The target was the DUF4825 domain-containing protein from Porphyromonas.

Target sequence: MNRKSTKEQTADAFIYKFKTPYVGDNTKVIGIVDNLEYPDGLKYSSIEIKSKDLTLLVKMKQRKNVERDKLFRDAVMTFALIDNLKSLRYVNSITNEIIATFNRDEVNQMLKKNYLQIPVSSATQLQV

Starting minibinder sequence: MPELSPREREDLADFFEEILREEGPKSEDPEAAREVLASLRFFRENPERVEDDLDDAMAAYAEMLLAALGVPPEERERRAEALRRRFEARRRR

Here is the predicted structure of the unmutated complex.
Amino acid sequence: MNRKSTKEQTADAFIYKFKTPYVGDNTKVIGIVDNLEYPDGLKYSSIEIKSKDLTLLVKMKQRKNVERDKLFRDAVMTFALIDNLKSLRYVNSITNEIIATFNRDEVNQMLKKNYLQIPVSSATQLQV
Amino acid sequence: MPELSPREREDLADFFEEILREEGPKSEDPEAAREVLASLRFFRENPERVEDDLDDAMAAYAEMLLAALGVPPEERERRAEALRRRFEARRRR
């Protein structure tokens, strides 16, 4: 992912207004989830916040199987904007089956590794 | 999985809004208190978008309120439990 168009750069700056220290801040968390673009086959429906576990469930209407890697950028943005979030789960809103799970430590390690070698997508640039 | 009833949602929102209305303007960071109030309004108005149970919603708002009022992190668990008990006592009326 290279530099985005002016429209996409404005949309990225807009989502930062929803940055929050707390996963329980449902207004900000909803603002984040509403303003992310998801892979084809997934449509955001609702969230469930497990505040005691610092876990966010993003409930998706799922029309087809989607590879975990297609959600990685969305996960990176979500962790970047919610300071205390530890675990992020994308789940099928009807069946409650897990589509993908991401942990902050895992995501941080992947970003650090890629960030030190070759400039990656704009998602890694959003950590600043 | 148990969902908040409309009554529970209103009771919880009323409880935290009352505290924030009284103590938020006096805090060292009134903007943080206003942000928690905005979150409570959204919570009250958008039940279909946030599917928390009572315990998770209570924990989330207790932490946000105590942080906005400047309570040190090491005291928050104890103070959150006190808020939970206060909320439960209020609801028995």

Every gain, loss or lack of change described here was estimated by computation, as was every structure; nothing was measured.

The first mutant had asparagine in place of Ser39, in helix 2 of the binder. The starting design could not be placed reliably on the target, so the serine had no assignable partners. The replacement was predicted to impair binding and was dropped. The mutant's position was just as uncertain, leaving no structural explanation.

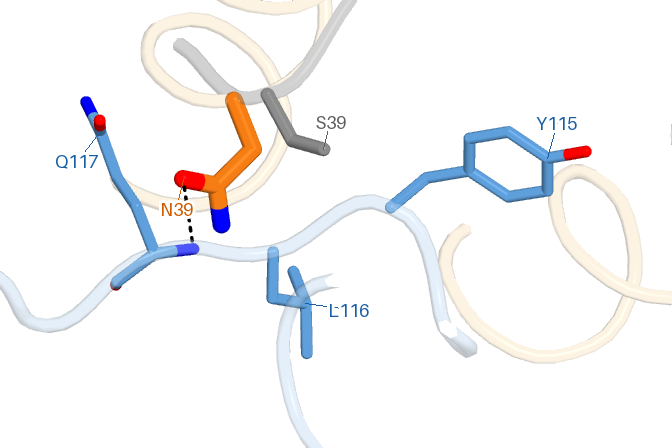
Asparagine (orange) in place of Ser39 (gray), with the old binder overlaid on the new pose and target Tyr115, Leu116 and Gln117 in blue. The close-ups each come from a single predicted structure, whose polar contacts are dashed; a bond that most other predictions lack is treated as absent in the text.

Leucine in place of Asp52 changed a loop residue of the starting binder, again with no known contacts. This mutant was predicted to bind more tightly and became the best design so far. It adopted a defined pose, with Leu52 just reaching target Ile49. A hydrophobic side chain probably suited that neighbor better than a carboxylate, which is costly to remove from water.

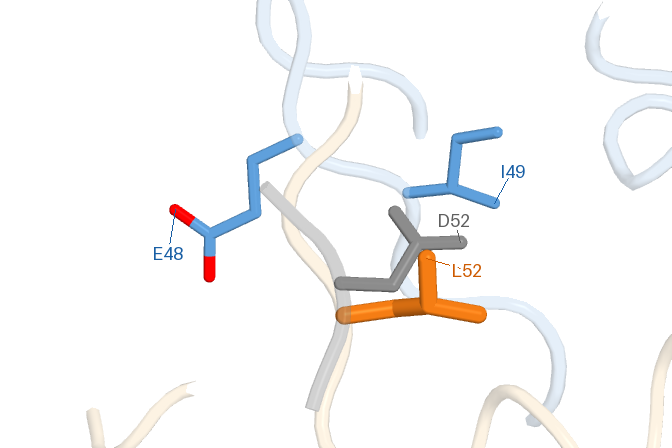
Leucine in place of Asp52, with target Glu48 and Ile49.

In helix 2, glutamine in place of Glu35 removed a negative charge that had grazed target Lys28. Predicted binding was essentially unchanged, and the glutamate stayed. Gln35 had no lasting contact with the target, suggesting that the original one had contributed little.

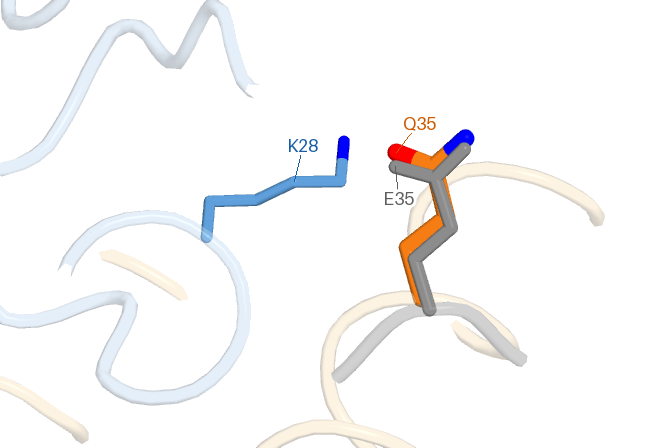
Glutamine in place of Glu35, with target Lys28.

The next mutant had histidine in place of Glu51. This binder loop residue had made backbone-to-backbone hydrogen bonds with Ile47 and Ile49 of a target strand. Its side chain had formed a salt bridge with target Lys59 while lying against the like-charged target Glu48. The replacement was predicted to improve binding and was kept. His51 preserved the backbone bonds and the packing against target Glu48. Relief from charge repulsion apparently outweighed the lost salt bridge.

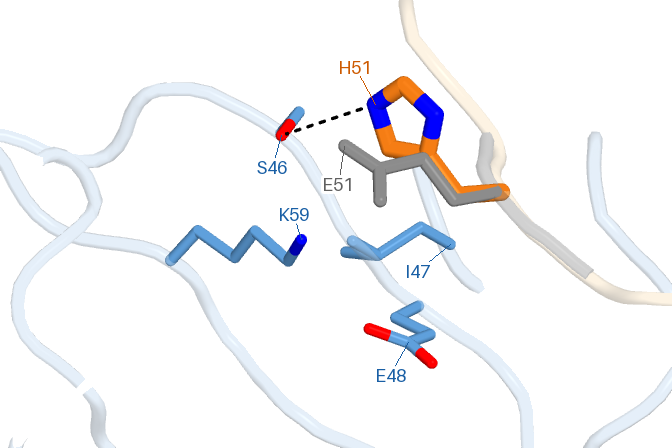
Histidine in place of Glu51, with target Ser46, Ile47, Glu48 and Lys59.

Phenylalanine in place of Arg49 altered the same loop. The arginine had rested on target Ile30, formed a salt bridge with target Asp34 and paired its backbone with that of target Ile47. The mutant was predicted to bind far more weakly and was discarded. It no longer had a dependable pose. An aromatic ring cannot supply arginine's charge pairing, which may have helped to position the loop.

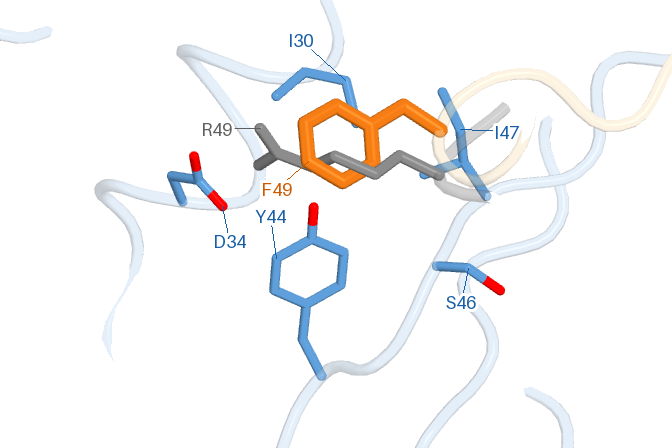
Phenylalanine in place of Arg49, overlaid on the earlier pose, with target Ile30, Asp34, Tyr44, Ser46 and Ile47.

Three replacements then came together: asparagine in place of Ser39, phenylalanine in place of Leu52 and, in helix 3, glutamine in place of Met64. The serine had hydrogen-bonded to target Asn26, the leucine had leaned on target Ile49, and the methionine had covered target Tyr22, Gly24 and Asp25. By the score this mutant was far superior, and all three were carried forward.

Asn39 hydrogen-bonded to target Asp25 and Thr27, including the threonine's backbone, and met target Asn26 through packing and a backbone hydrogen bond. Phe52 stayed on target Ile49, Gln64 bonded to the backbone of target Gly24, and binder Phe42 lost its contact with target Asn26. The two amides plausibly suited this polar patch, although no single replacement could be credited. Asparagine alone had been unfavorable in the starting design, so any benefit from it seemed to depend on the rest of the interface.

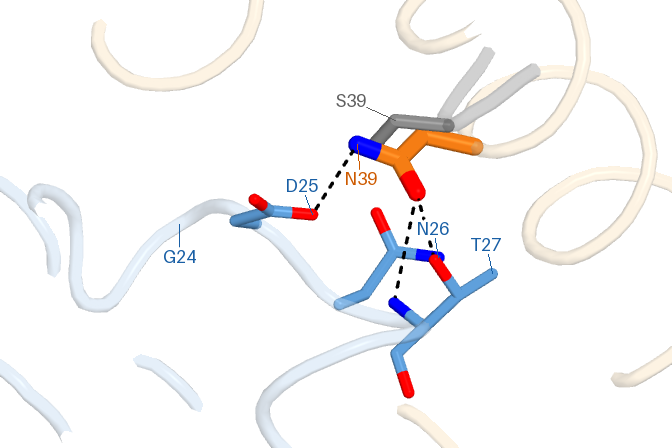
Asparagine in place of Ser39, with target Gly24, Asp25, Asn26 and Thr27.

Another mutant combined phenylalanine in place of Met1, lysine in place of Asn39 and phenylalanine in place of Arg49. The N-terminal methionine had touched target Glu48, the asparagine had engaged target Asp25 through Thr27, and the arginine had held target Asp34 and Ile47. The combination was predicted to impair binding severely and was not kept. No reliable pose remained. Phenylalanine at position 49 had already had that effect alone, so the roles of the other two were unclear.

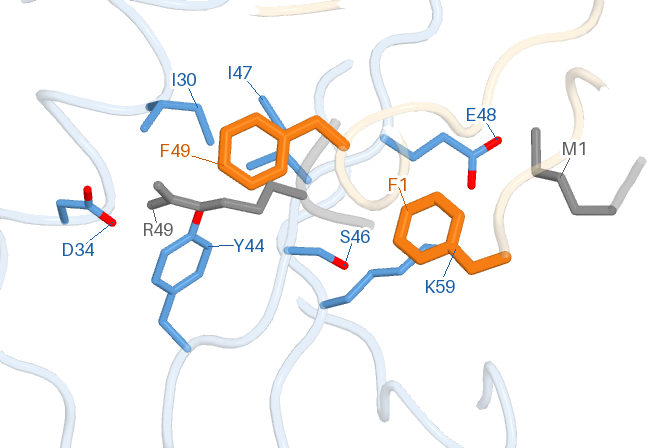
Phenylalanine in place of both Arg49 and Met1, overlaid on the earlier pose, with target residues including Ile30, Asp34, Ile47 and Glu48.

Glutamine in place of Met1 changed only the terminal residue that had lain against target Glu48. The mutant was about level with the best design so far, which was retained. Gln1 made no persistent target contact, so the methionine's packing appeared dispensable.

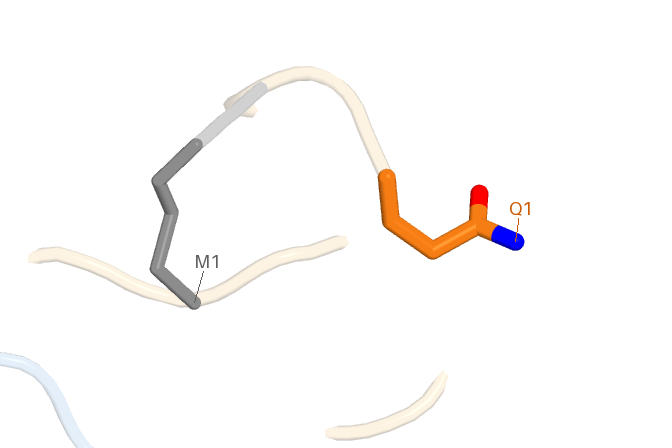
Glutamine in place of Met1, with the old binder overlaid on the new pose and no target residue near enough to show.

In helix 3, proline in place of Glu63 exchanged a side chain that had rested on target Tyr22. It was predicted to have little effect on binding and was not adopted. Pro63 lost that contact, but binder Asp56, Ala59 and Tyr61 gained packing against target Ile49, Ser51 and Asn26, respectively. Proline often distorts helices, and a small shift may have traded one contact for others.

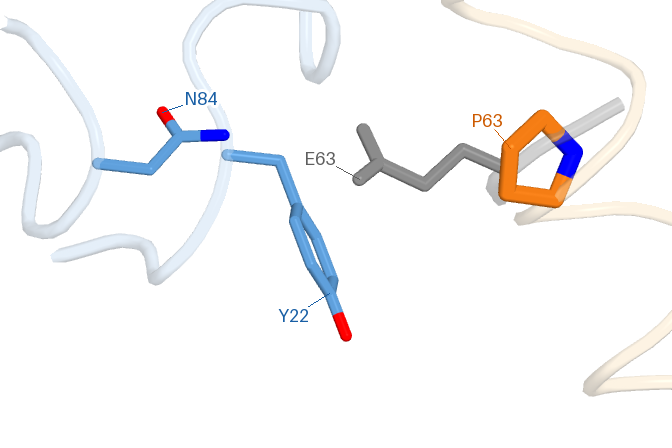
Proline in place of Glu63, with target Tyr22 and Asn84.

Serine in place of Phe42, leucine in place of Arg49 and tyrosine in place of Ala67 were tried together. From helix 2, the phenylalanine had covered target Thr27 and Ile30. The arginine had paired with target Asp34 and Ile47, and the alanine, in helix 3, had brushed target Tyr22. The mutant was far inferior by the score and was set aside.

Ser42 only skimmed target Asn26 and Thr27, while Leu49 kept the backbone bond but lost the salt bridge. Tyr67 settled against target Tyr22, and binder Val50 against target Ile49. These gains probably could not offset the missing ring and charge, though the three effects were not separated.

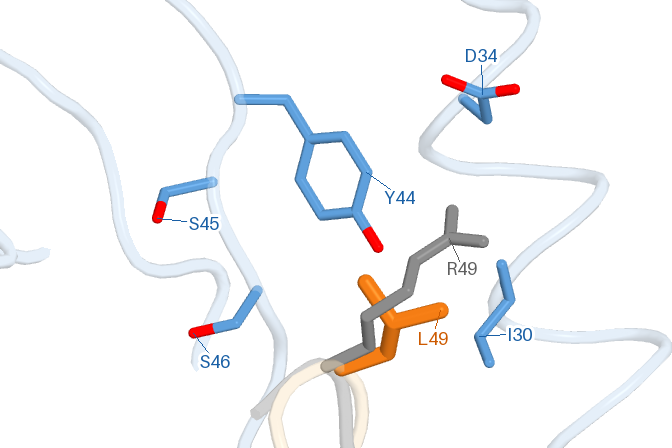
Leucine in place of Arg49, with target Ile30, Asp34, Tyr44, Ser45 and Ser46.

Isoleucine in place of Phe52 revisited the loop residue lying on target Ile49. The mutant was predicted to bind about as tightly as before, and phenylalanine remained. Ile52 met the same partner, although binder Asn39 lost its packing against target Asn26 and its bond to the backbone of target Thr27. Position 52 seemed to need hydrophobic bulk more than an aromatic ring.

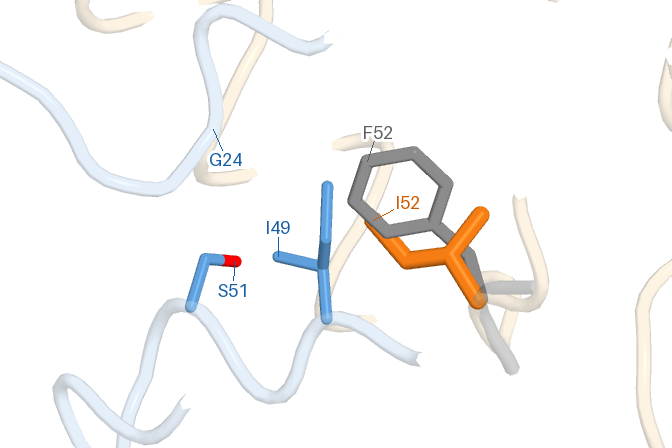
Isoleucine in place of Phe52, with target Gly24, Ile49 and Ser51.

Tyrosine in place of Ala60 enlarged a helix 3 residue that had lightly touched target Gly24 and Ser51. This was predicted to impair binding, so alanine stayed. Tyr60 spread over target Tyr22, Gly24 and Asp25 and bonded to the aspartate's backbone, while binder Asp56 reached target Lys52. Binder Asn39 traded its packing and backbone bond with target Asn26 for another hydrogen bond to that residue, and lost its bond to the backbone of target Thr27. Despite its added contacts, the large ring may have disturbed the fit nearby.

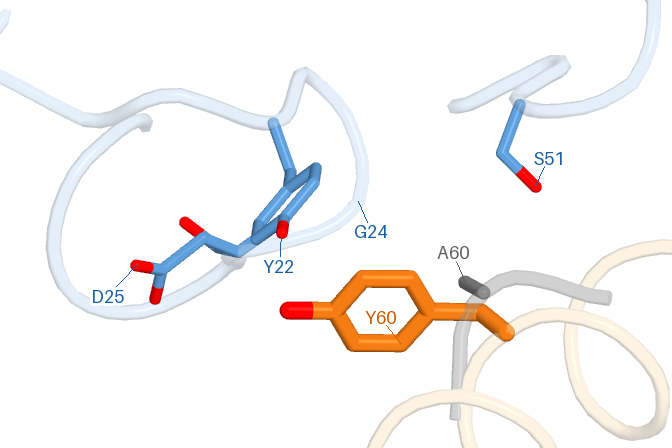
Tyrosine in place of Ala60, with target Tyr22, Gly24, Asp25 and Ser51.

The next mutant carried leucine in place of Glu3, in the N-terminal loop, and arginine in place of Glu10, in helix 1. Neither glutamate had touched the target consistently. It was predicted to bind more tightly and became the best design so far. Leu3 lay against target Glu48, whereas Arg10 found no stable partner on the target. Either the new packing or the binder's reduced negative charge could have helped, and neither replacement was tested alone.

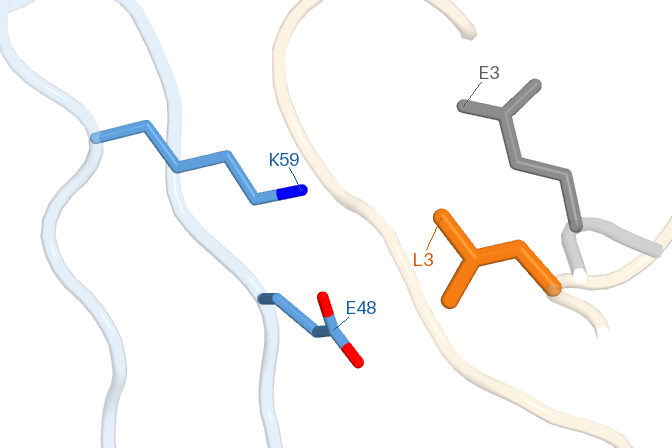
Leucine in place of Glu3, with target Glu48 and Lys59.

Proline in place of Leu3, alanine in place of Asn39 and isoleucine in place of Phe52 followed. On the target, the old residues had contacted Glu48, the stretch from Asp25 to Thr27, and Ile49, respectively. The mutant was predicted to bind much more weakly and was dropped.

Pro3 had no regular target contact, Ala39 kept only the backbone bond to target Asn26, and Ile52 stayed on target Ile49. Binder Ala60 lost its packing against target Gly24, while binder His51 gained target Lys59 and binder Gln64 gained target Tyr22 and Asp25. Since isoleucine had been neutral earlier, the likelier causes were the lost asparagine hydrogen bonds, the lost leucine contact, or both.

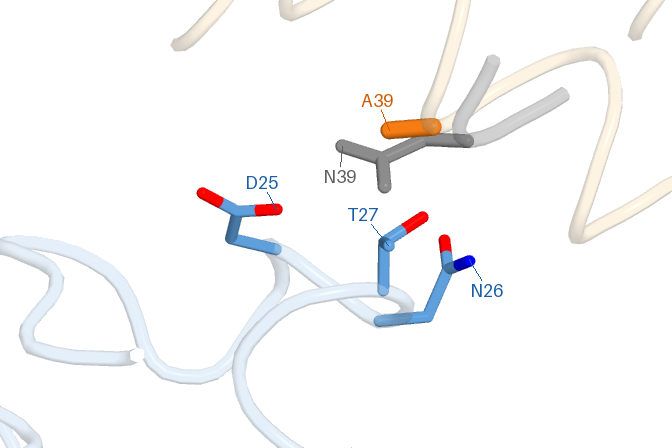
Alanine in place of Asn39, with target Asp25, Asn26 and Thr27.

A further mutant had histidine in place of Asn39, tyrosine in place of Phe42 and alanine in place of the binder's Glu48. The asparagine had bonded to target Asp25 through Thr27, the phenylalanine had sat on target Thr27 and Ile30, and the loop glutamate had grazed target Ser46. By the score it was far inferior, and none of the three was kept.

His39 still bonded to target Asp25 and Asn26, but touched target Thr27 without hydrogen bonding. Tyr42 retained only target Ile30, and Ala48 still grazed target Ser46. A poorer fit around target Thr27 was a plausible cause, though it could not be assigned to one replacement.

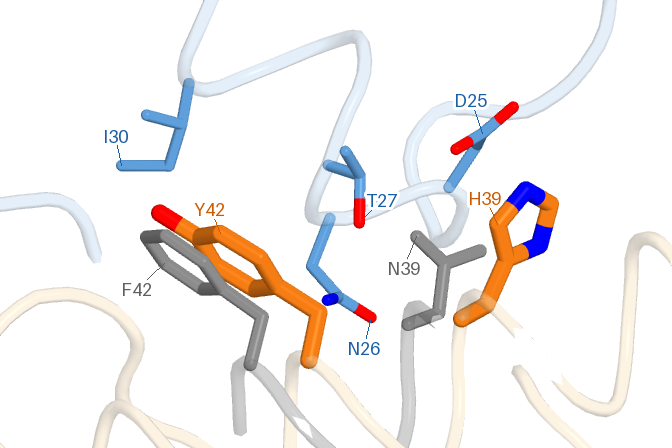
Histidine in place of Asn39 and tyrosine in place of Phe42, with target Asp25, Asn26, Thr27 and Ile30.

Tyrosine in place of Val50 changed a loop residue seated among target Asn26, Ile30 and Ile47. The replacement was predicted to impair binding greatly and was rejected. Tyr50 kept those neighbors and added a hydrogen bond to target Asn26, but binder Asn39 lost its packing against target Asp25 and its bond to the backbone of target Thr27. The site was probably too small to take the ring without straining the surrounding interface.

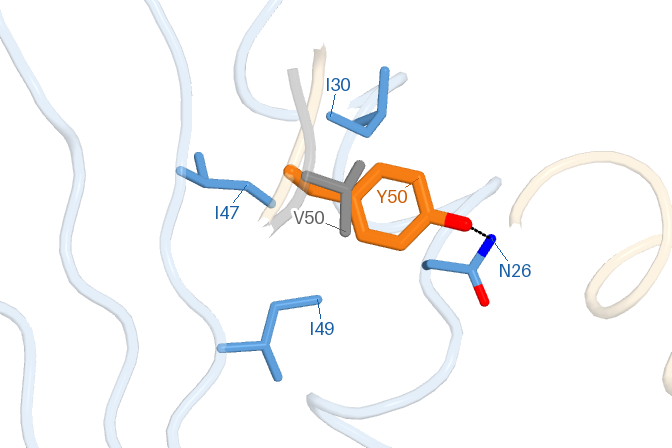
Tyrosine in place of Val50, with target Asn26, Ile30, Ile47 and Ile49.

Valine in place of Ala38, in helix 2, was paired with alanine in place of binder Glu48. The old residues had made only glancing contact with target Thr27 and Ser46, respectively. The score hardly moved, and the pair was not adopted. Val38 still only brushed target Thr27, as Ala48 did target Ser45 and Ser46. Both positions seemed peripheral, which pointed to His39 or Tyr42 as the source of the earlier loss in the mutant containing Ala48.

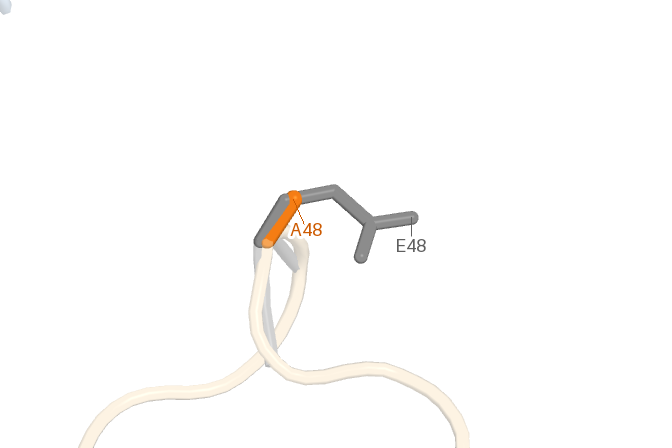
Alanine in place of binder Glu48, with no target residue near enough to show.

Glutamate in place of Asp55 lengthened a helix 3 side chain that had scarcely reached target Lys52. Predicted binding stayed about the same, and aspartate was retained. Glu55 formed a salt bridge with that lysine. Such pairs often yield little on a protein surface, and the cost of shedding water and ordering two flexible side chains may have canceled the gain.

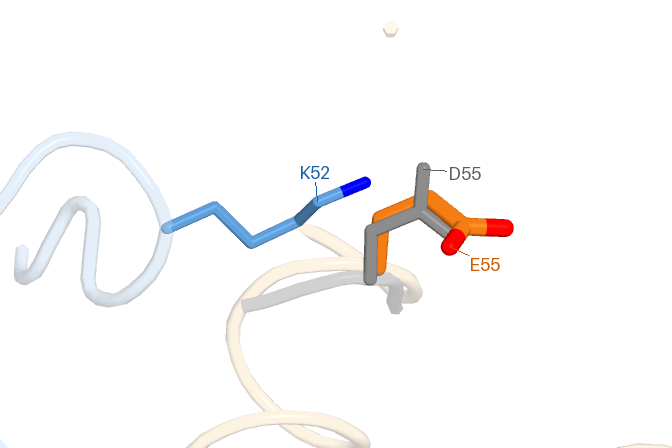
Glutamate in place of Asp55, with target Lys52.

Alanine in place of Asn39, glycine in place of binder Glu48 and tryptophan in place of Ala60 were then combined. The asparagine had bonded to target Asp25 through Thr27, the glutamate had skimmed target Ser46, and the alanine had rested on target Gly24. This mutant was predicted to bind far more weakly and was discarded.

Ala39 made only faint contact with target Asn26 and Thr27, as did Gly48 with target Ser45 and Ser46. Trp60 covered target Tyr22, Gly24 and Asp25 and bonded to the glycine's backbone. Binder Gln64 lost its own bond to that backbone, and binder Glu63 came off target Tyr22. Lost hydrogen bonds, crowding by tryptophan and a more flexible loop could each have contributed.

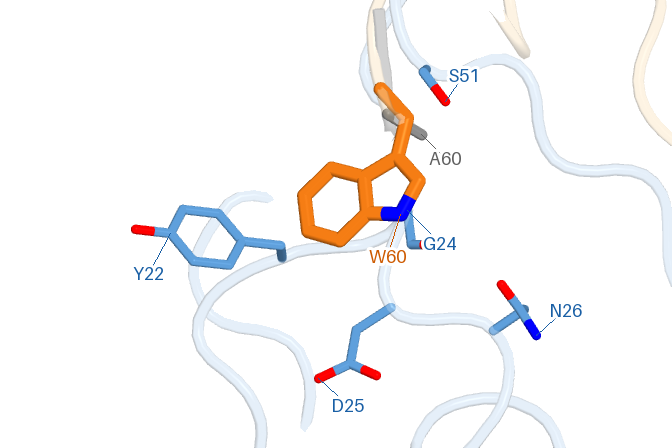
Tryptophan in place of Ala60, with target Tyr22, Gly24, Asp25, Asn26 and Ser51.

The best design overall differed from the start in carrying Leu3, Arg10, Asn39, His51, Phe52 and Gln64. It was predicted to bind far more tightly than the starting design, through a confidently modeled interface.

Final sequence: MPLLSPRERRDLADFFEEILREEGPKSEDPEAAREVLANLRFFRENPERVHFDLDDAMAAYAEQLLAALGVPPEERERRAEALRRRFEARRRR

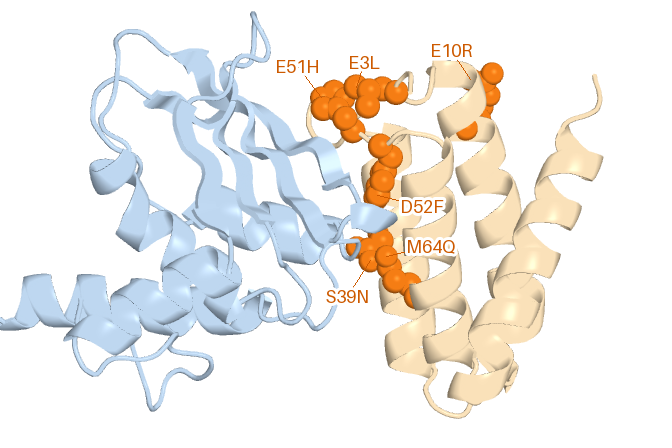
The final complex, with the target in pale blue, the binder in pale orange and the side chains that differ from the start as orange spheres.

The predictions favored a binder whose loop at positions 49 to 52 paired its backbone with target Ile47 and Ile49. Within that loop they preferred arginine at 49 for target Asp34, a compact hydrophobic residue such as valine at 50, histidine over glutamate at 51 beside target Glu48, and a hydrophobic residue at 52 against target Ile49. The best designs also met the polar stretch from target Gly24 to Thr27 with amides at binder positions 39 and 64, and covered target Thr27 and Ile30 with Phe42. Leu3 and Arg10 were favored as a pair over two glutamates. Binder Asp56, against target Lys50 through Lys52, and binder Tyr61, bonded to target Asn26, belonged to the final interface but were never varied.

The predictions argued against large aromatic residues at binder positions 50 and 60 and against giving up Arg49. Mutants lacking Asn39 or Phe42 after those contacts were established also fared badly, though always alongside other replacements. An added contact was not in itself enough to improve predicted binding, and the favored side chains were those that matched the local charge, polarity and available space.